Client: The target is a DnaD domain-containing protein from Bacillota: MKNKIYNEPYFDRIGWILENIEKSQLTSIEALVVLQLEHMQKNKIPFDLDVLARRCKVDVELIDLILESLRAKDYLCIEVQTSTIVYDLEGLFDHPETLATTDEEVFRIFEQEFGRPLSSTEIDKLIDWLKNAGAQFCIHALREAVMYRKLSFGYIDKVLSQWLKSGVTLEQLNEGRRNDDAND

The starting minibinder is: SRPMRTIRKNLRLIKIALWGVEDQTAKAKKSPRPEADIAEVFRKGRSLIEQLLGRIRDALAQL

Co-folded model of the target and the binder:
């Protein structure tokens, strides 16, 4: 979870959802429920069916149906805790039809980590990486460079090239950085 | 009535808790330690459902 772009503090999850409703299987009311769930989670408002129903201006029976529909679409995952229910929307951000991260967000994230605007040469290089490897590989390579304190376009190029040569998958990168050493 | 609303709410929450046990079990089967993670999911699920059933029992007593 921590190694995924949509979990980074600088990622605008609400803005992303708004930009990607059209590509998703969300109906209009499902989109409102998703936006409210994301907002409530960001602001640490506990899961509560009555609160969610009031915020969406629907009755609680419709909320039940919508939550069931979001689960059936693999957008919503429920988690039980000892005394509470929590949830995540990872499946929405990771779903194949919604996986595309806009090139603009990748450029913004790179500029944030480097602490400056990118040069024209760096922009051209990132465009080539986006075309050849895709946004998620680029962000994973950026995080690798930050983690090992080798934040440079040269090192990132080397990492991306090694992953391509070795056949590393996005699934491996998304899971392995959290769980154990064997996954890299 | 208020007791009936409490009963209905907690029945809905039990259904959602069972969804959570399903979802977490599916994730746990893919984890490095699936047996331990599944046991923890069931422990948490049981704890929550027992609390919800308690709320239903208390509401029934008010009818």

Consultant: All structures and binding effects here are computed, not measured.

Client: What happens with glutamine in place of Arg12 and isoleucine in place of Val21, on the binder's first helix?

Consultant: The pair is predicted to be harmless, with no gain, so the starting design remains the template. Gln12 gives up arginine's salt bridges to the target's Glu61 and Asp64, but still touches Leu49 and hydrogen-bonds to Val60's backbone. Ile21 meets the target's Val80 as valine does. Those salt bridges seem dispensable.

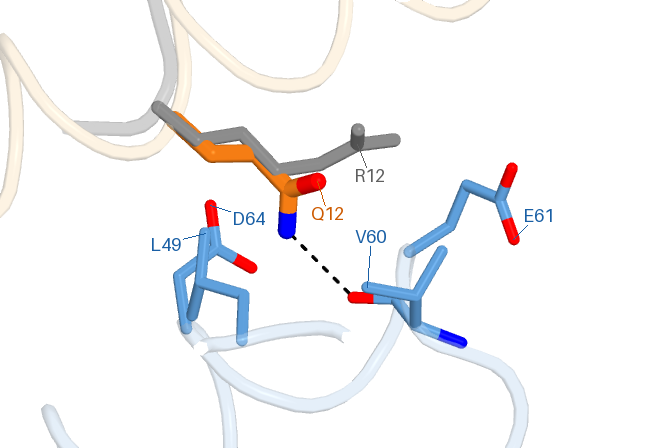
Glutamine in place of Arg12 near Leu49, Val60, Glu61 and Asp64, with the old side chain gray, the new orange and target residues blue. Only one of the repeated predictions is pictured each time, with dashes for its possible hydrogen bonds; a bond that most other predictions lack is treated as absent in the text.

Client: And tyrosine in place of both Lys9 and Arg12, with glutamine in place of Leu48 on the second helix?

Consultant: This variant comes out far behind in the prediction. The binder shifts, and Lys9's salt bridges to the target's Asp48 and Asp50 disappear. Leu48 lies against the target's Val80, Ser83, Thr84 and Ile85, whereas polar Gln48 retains only Val80.

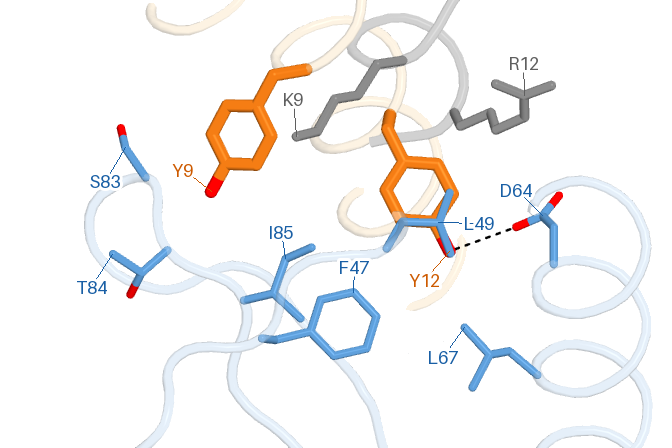
Tyrosine in place of Lys9 and Arg12, with target Leu49, Asp64, Ser83 and Ile85.

Client: What about tyrosine in place of Arg12, serine in place of Leu13 and arginine in place of Lys27?

Consultant: Together they are predicted to be harmful. Neither Tyr12 nor little Ser13 keeps its predecessor's packing against the target's Leu49, and Arg27 loses lysine's contact with Cys77 and salt bridge to Asp88. Uncovering hydrophobic Leu49 may be part of the cost.

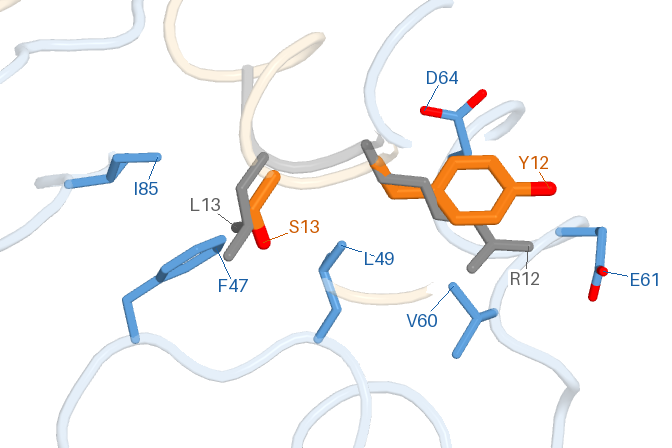
Tyrosine in place of Arg12 and serine in place of Leu13, near target Phe47, Leu49 and Asp64.

Client: Suppose we put glutamine in place of Trp19, valine in place of Gln24 and asparagine in place of Lys44?

Consultant: That is predicted to destabilize the complex greatly. Tryptophan's broad ring covers the target's Leu67, Glu68 and Arg71, while glutamine reaches only Arg71. Valine's side chain cannot reproduce Gln24's hydrogen bond to the target's Val80 backbone, and a new one there from Asn44 apparently fails to compensate.

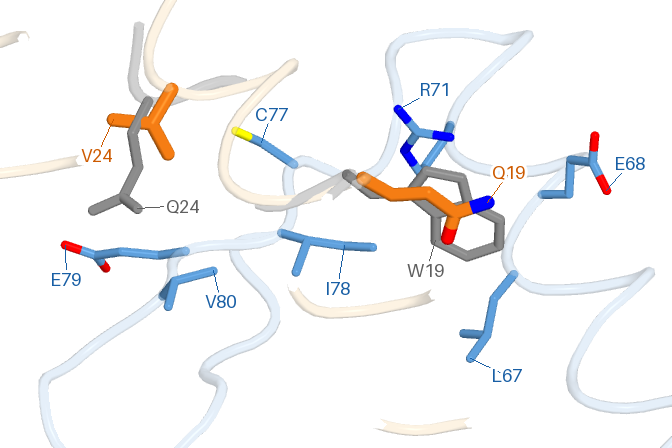
Glutamine in place of Trp19 and valine in place of Gln24, with target Leu67, Arg71 and Val80.

Client: How does glutamate in place of both Arg12 and Asp23 fare?

Consultant: It comes out behind in the prediction. Glu23 preserves aspartate's salt bridge to the target's Arg71, but Glu12 brings negative charge beside the target's Asp64, a likely repulsion. The binder's Glu22 and Lys27 also lose their salt bridges.

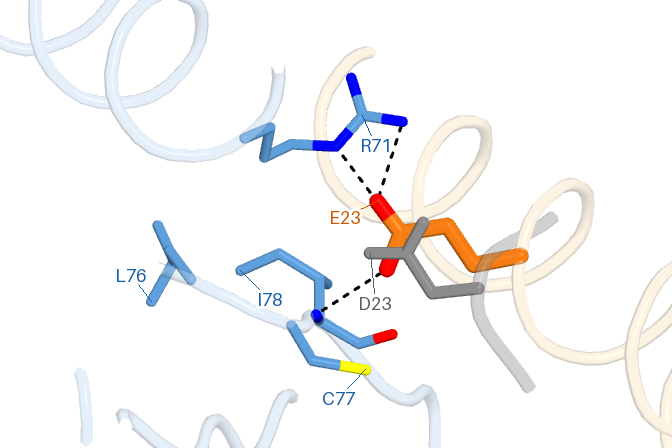
Glutamate in place of Asp23, near target Arg71, Cys77 and Ile78.

Client: And tyrosine in place of Arg12, methionine in place of Lys27 and tryptophan in place of Lys44?

Consultant: The combination is predicted to be very harmful. No reliable binding arrangement emerges, so contacts cannot explain the result.

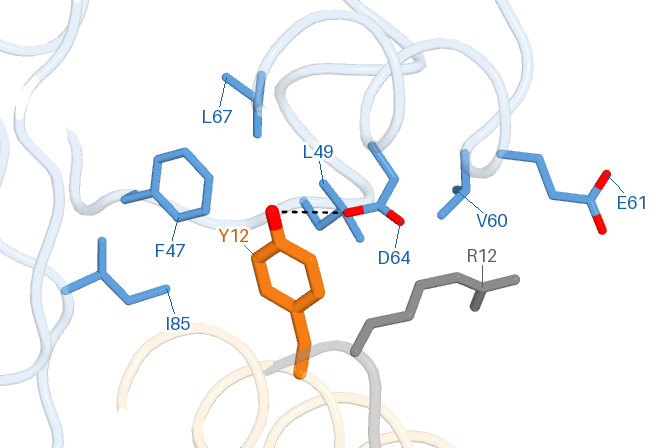
Tyrosine in place of Arg12, with target Leu49, Val60, Glu61 and Asp64.

Client: What of glutamine in place of Lys44 and glutamate in place of Leu48?

Consultant: This variant falls far behind in the prediction. Gln44 hardly reaches the target's Val80 and Gln81, where lysine rests, and Glu48 keeps only Val80. The binder's Ser47 and Gln51 lose their hydrogen bonds to the target's Thr82 backbone. A charge probably suits leucine's partly hydrophobic site poorly.

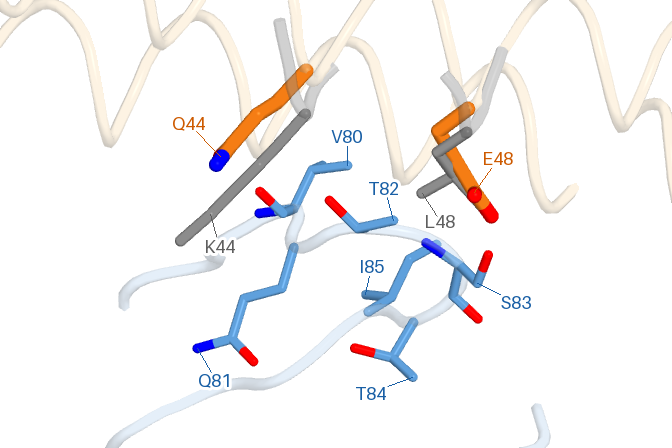
Glutamine in place of Lys44 and glutamate in place of Leu48, along target Val80 through Ile85.

Client: How about histidine in place of Arg12, isoleucine in place of Val21 and arginine in place of Gln24?

Consultant: These are predicted to destabilize the complex. His12 keeps arginine's packing, though not its salt bridges. Ile21 now only grazes the target's Val80, and Arg24 loses both packing and the backbone hydrogen bond there, which may matter more.

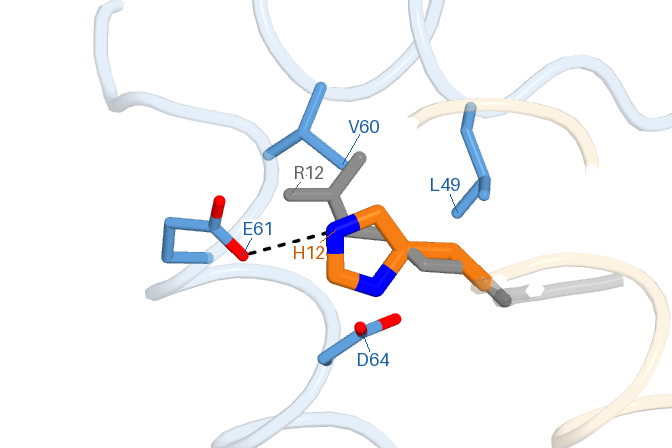
Histidine in place of Arg12, near target Leu49, Val60, Glu61 and Asp64.

Client: And methionine in place of Arg12, with alanine in place of Glu22?

Consultant: The pair comes out ahead in the prediction and becomes the template. Met12 lies across the target's Leu49, Val60, Glu61 and Asp64, while Ala22 gives up a salt bridge to the target's Arg71. A flexible nonpolar chain plausibly suits Leu49 and Val60, though either replacement could supply the gain.

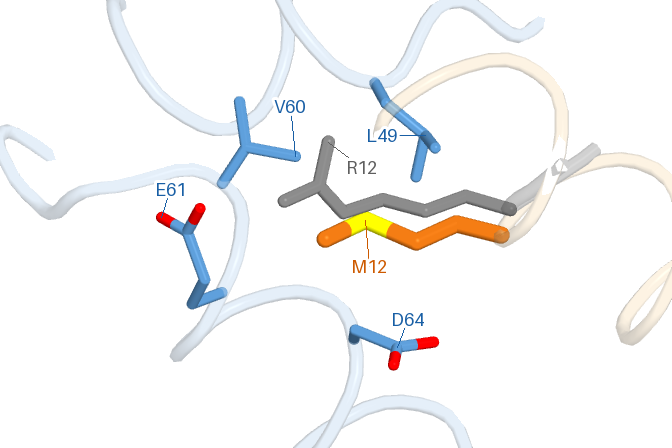
Methionine in place of Arg12, with target Leu49, Val60, Glu61 and Asp64.

Client: What follows from glutamate in place of Lys9, lysine in place of Gln24 and glutamine in place of Leu48?

Consultant: They are predicted to be severely harmful. The binder has no dependable placement, so any explanation is tentative. Glu9 reverses the charge that pairs with the target's Asp50, and the other replacements remove side chains that contact its Val80.

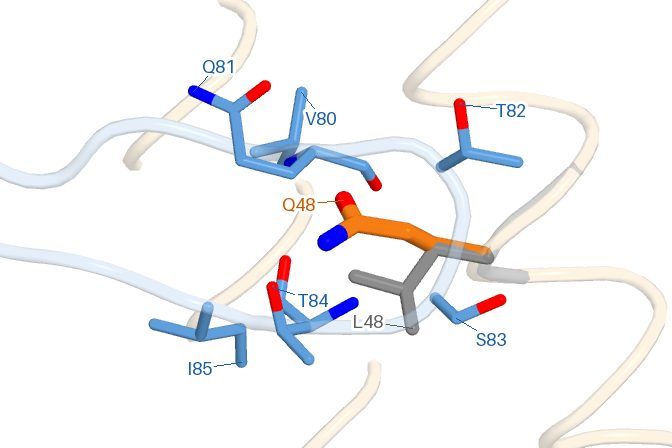
Glutamine in place of Leu48, laid onto the template's pose beside target Val80 through Ile85.

Client: What about arginine in place of Trp19 and phenylalanine in place of Arg43?

Consultant: This comes out about level in the prediction, leaving the template unchanged. Arg19 loses the target's Leu67 but forms salt bridges to Asp64 and Glu68, perhaps offsetting that loss and the like charge of nearby Arg71. Binder position 43 scarcely meets the target either way.

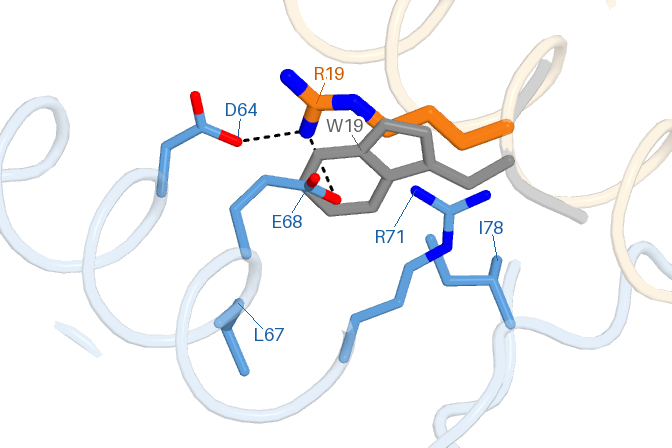
Arginine in place of Trp19, among target Asp64, Leu67, Glu68 and Arg71.

Client: And threonine in place of Leu13, with tryptophan in place of Gln24?

Consultant: The variant is predicted to be harmful. Shorter Thr13 only brushes the target's Leu49, where leucine packs. Trp24 hydrogen-bonds to the target's Ile78 backbone instead of Val80's, and the binder's Asp23 loses its own bond to Ile78.

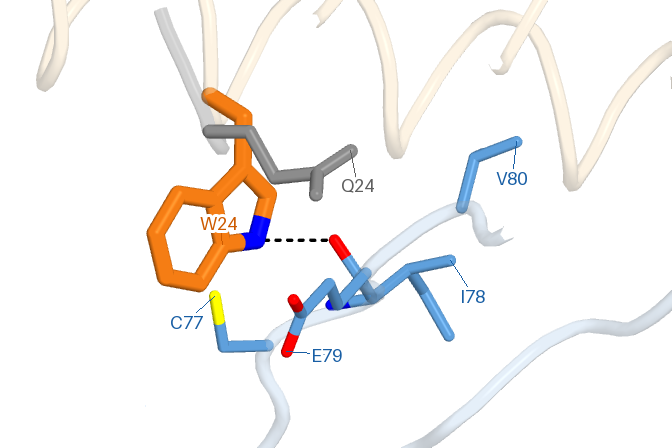
Tryptophan in place of Gln24, beside target Cys77 through Val80.

Client: How do phenylalanine in place of Gly20 and glutamate in place of Lys44 do?

Consultant: They are predicted to destabilize the complex substantially. Phe20 adds packing against the target's Ile78, Glu79 and Val80, but the binder's Asp23 loses Cys77 and Ile78, suggesting crowding. Glu44 loses the target's Gln81 and hydrogen-bonds to Thr82's backbone instead.

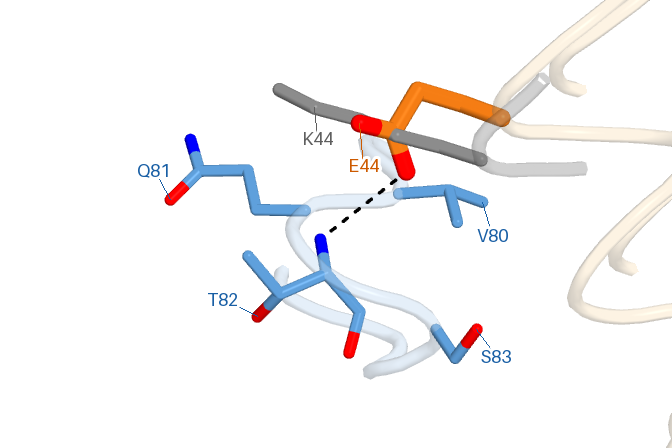
Glutamate in place of Lys44, near target Val80 through Ser83.

Client: What about isoleucine in place of both Met12 and Gln51, with asparagine in place of Asp23?

Consultant: This set is predicted to be helpful and becomes the template. Ile12 retains the target's Leu49 and Asp64, though not Val60 or Glu61. Asn23 keeps the backbone hydrogen bond to the target's Ile78 without the Arg71 salt bridge, and Ile51 touches its Ser83 without glutamine's hydrogen bonds. The binder's Arg8 newly pairs with the target's Glu61, but the contacts do not clearly explain the gain.

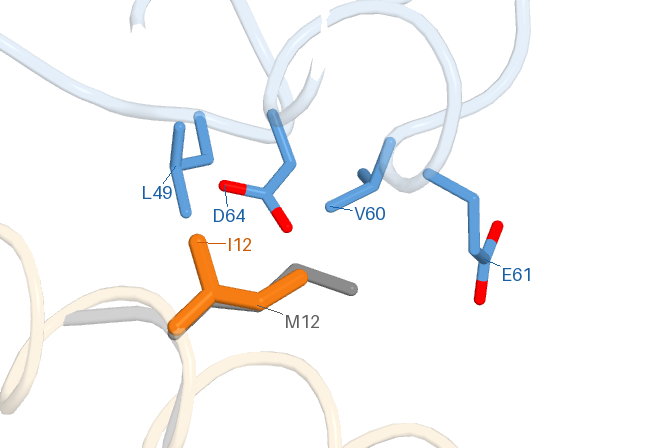
Isoleucine in place of Met12, with target Leu49, Val60, Glu61 and Asp64.

Client: And arginine in place of Trp19, with glutamate in place of Lys44?

Consultant: That comes out behind in the prediction. Arg19 again pairs with the target's Asp64 and Glu68, but loses Leu67 and Arg71. Glu44 touches the target's Gln81 and Thr82, and the binder's Asn23 loses its backbone hydrogen bond. Since Arg19 is tolerated in an earlier variant, Glu44 is the likelier cause on this acidic target.

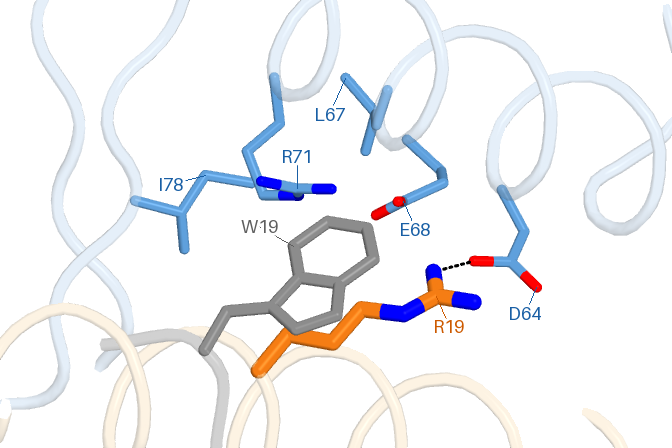
Arginine in place of Trp19, near target Asp64, Leu67, Glu68 and Arg71.

Client: Which design is best overall?

Consultant: The template carrying Ile12, Ala22, Asn23 and Ile51, which comes out ahead of the start with a confidently predicted interface: SRPMRTIRKNLILIKIALWGVANQTAKAKKSPRPEADIAEVFRKGRSLIEILLGRIRDALAQL

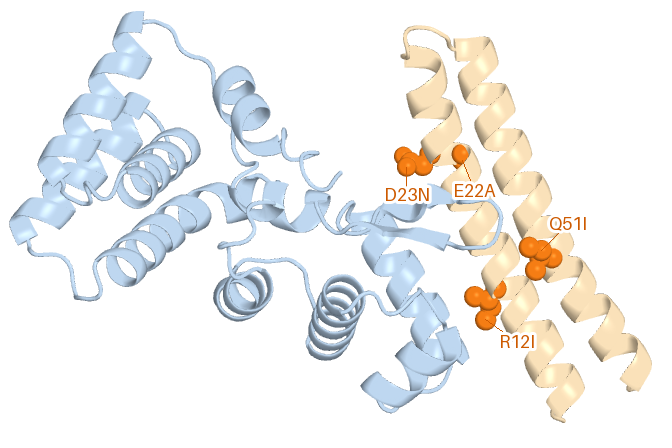
The final complex, target pale blue and binder pale orange, with side chains that differ from the start as orange spheres.

Client: What does this target want from a binder?

Consultant: The predictions favor nonpolar side chains over the target's Phe47, Leu49, Ile78 and Ile85: methionine or isoleucine at binder position 12, with Leu13 and Ile16. Binder Trp19 covers the target's Leu67, Glu68 and Arg71, although arginine can be tolerated there. Along the target's Ile78 to Thr84 stretch, they favor the binder's Asn23, Gln24 and Ser47 for backbone hydrogen bonds, with Lys44 and Leu48 for packing. Binder Arg8, Lys9 and Lys15 supply positive charge near the target's acidic residues, while salt bridges from positions 12, 22 and 23 appear expendable.

The predictions disfavor variants with aromatic or acidic residues at binder position 12, small polar ones at 13, bulk at 20, polar or charged ones at 48, or replacements of Lys9, Gln24 or Lys44. Every variant combines replacements, so each preference remains an inference.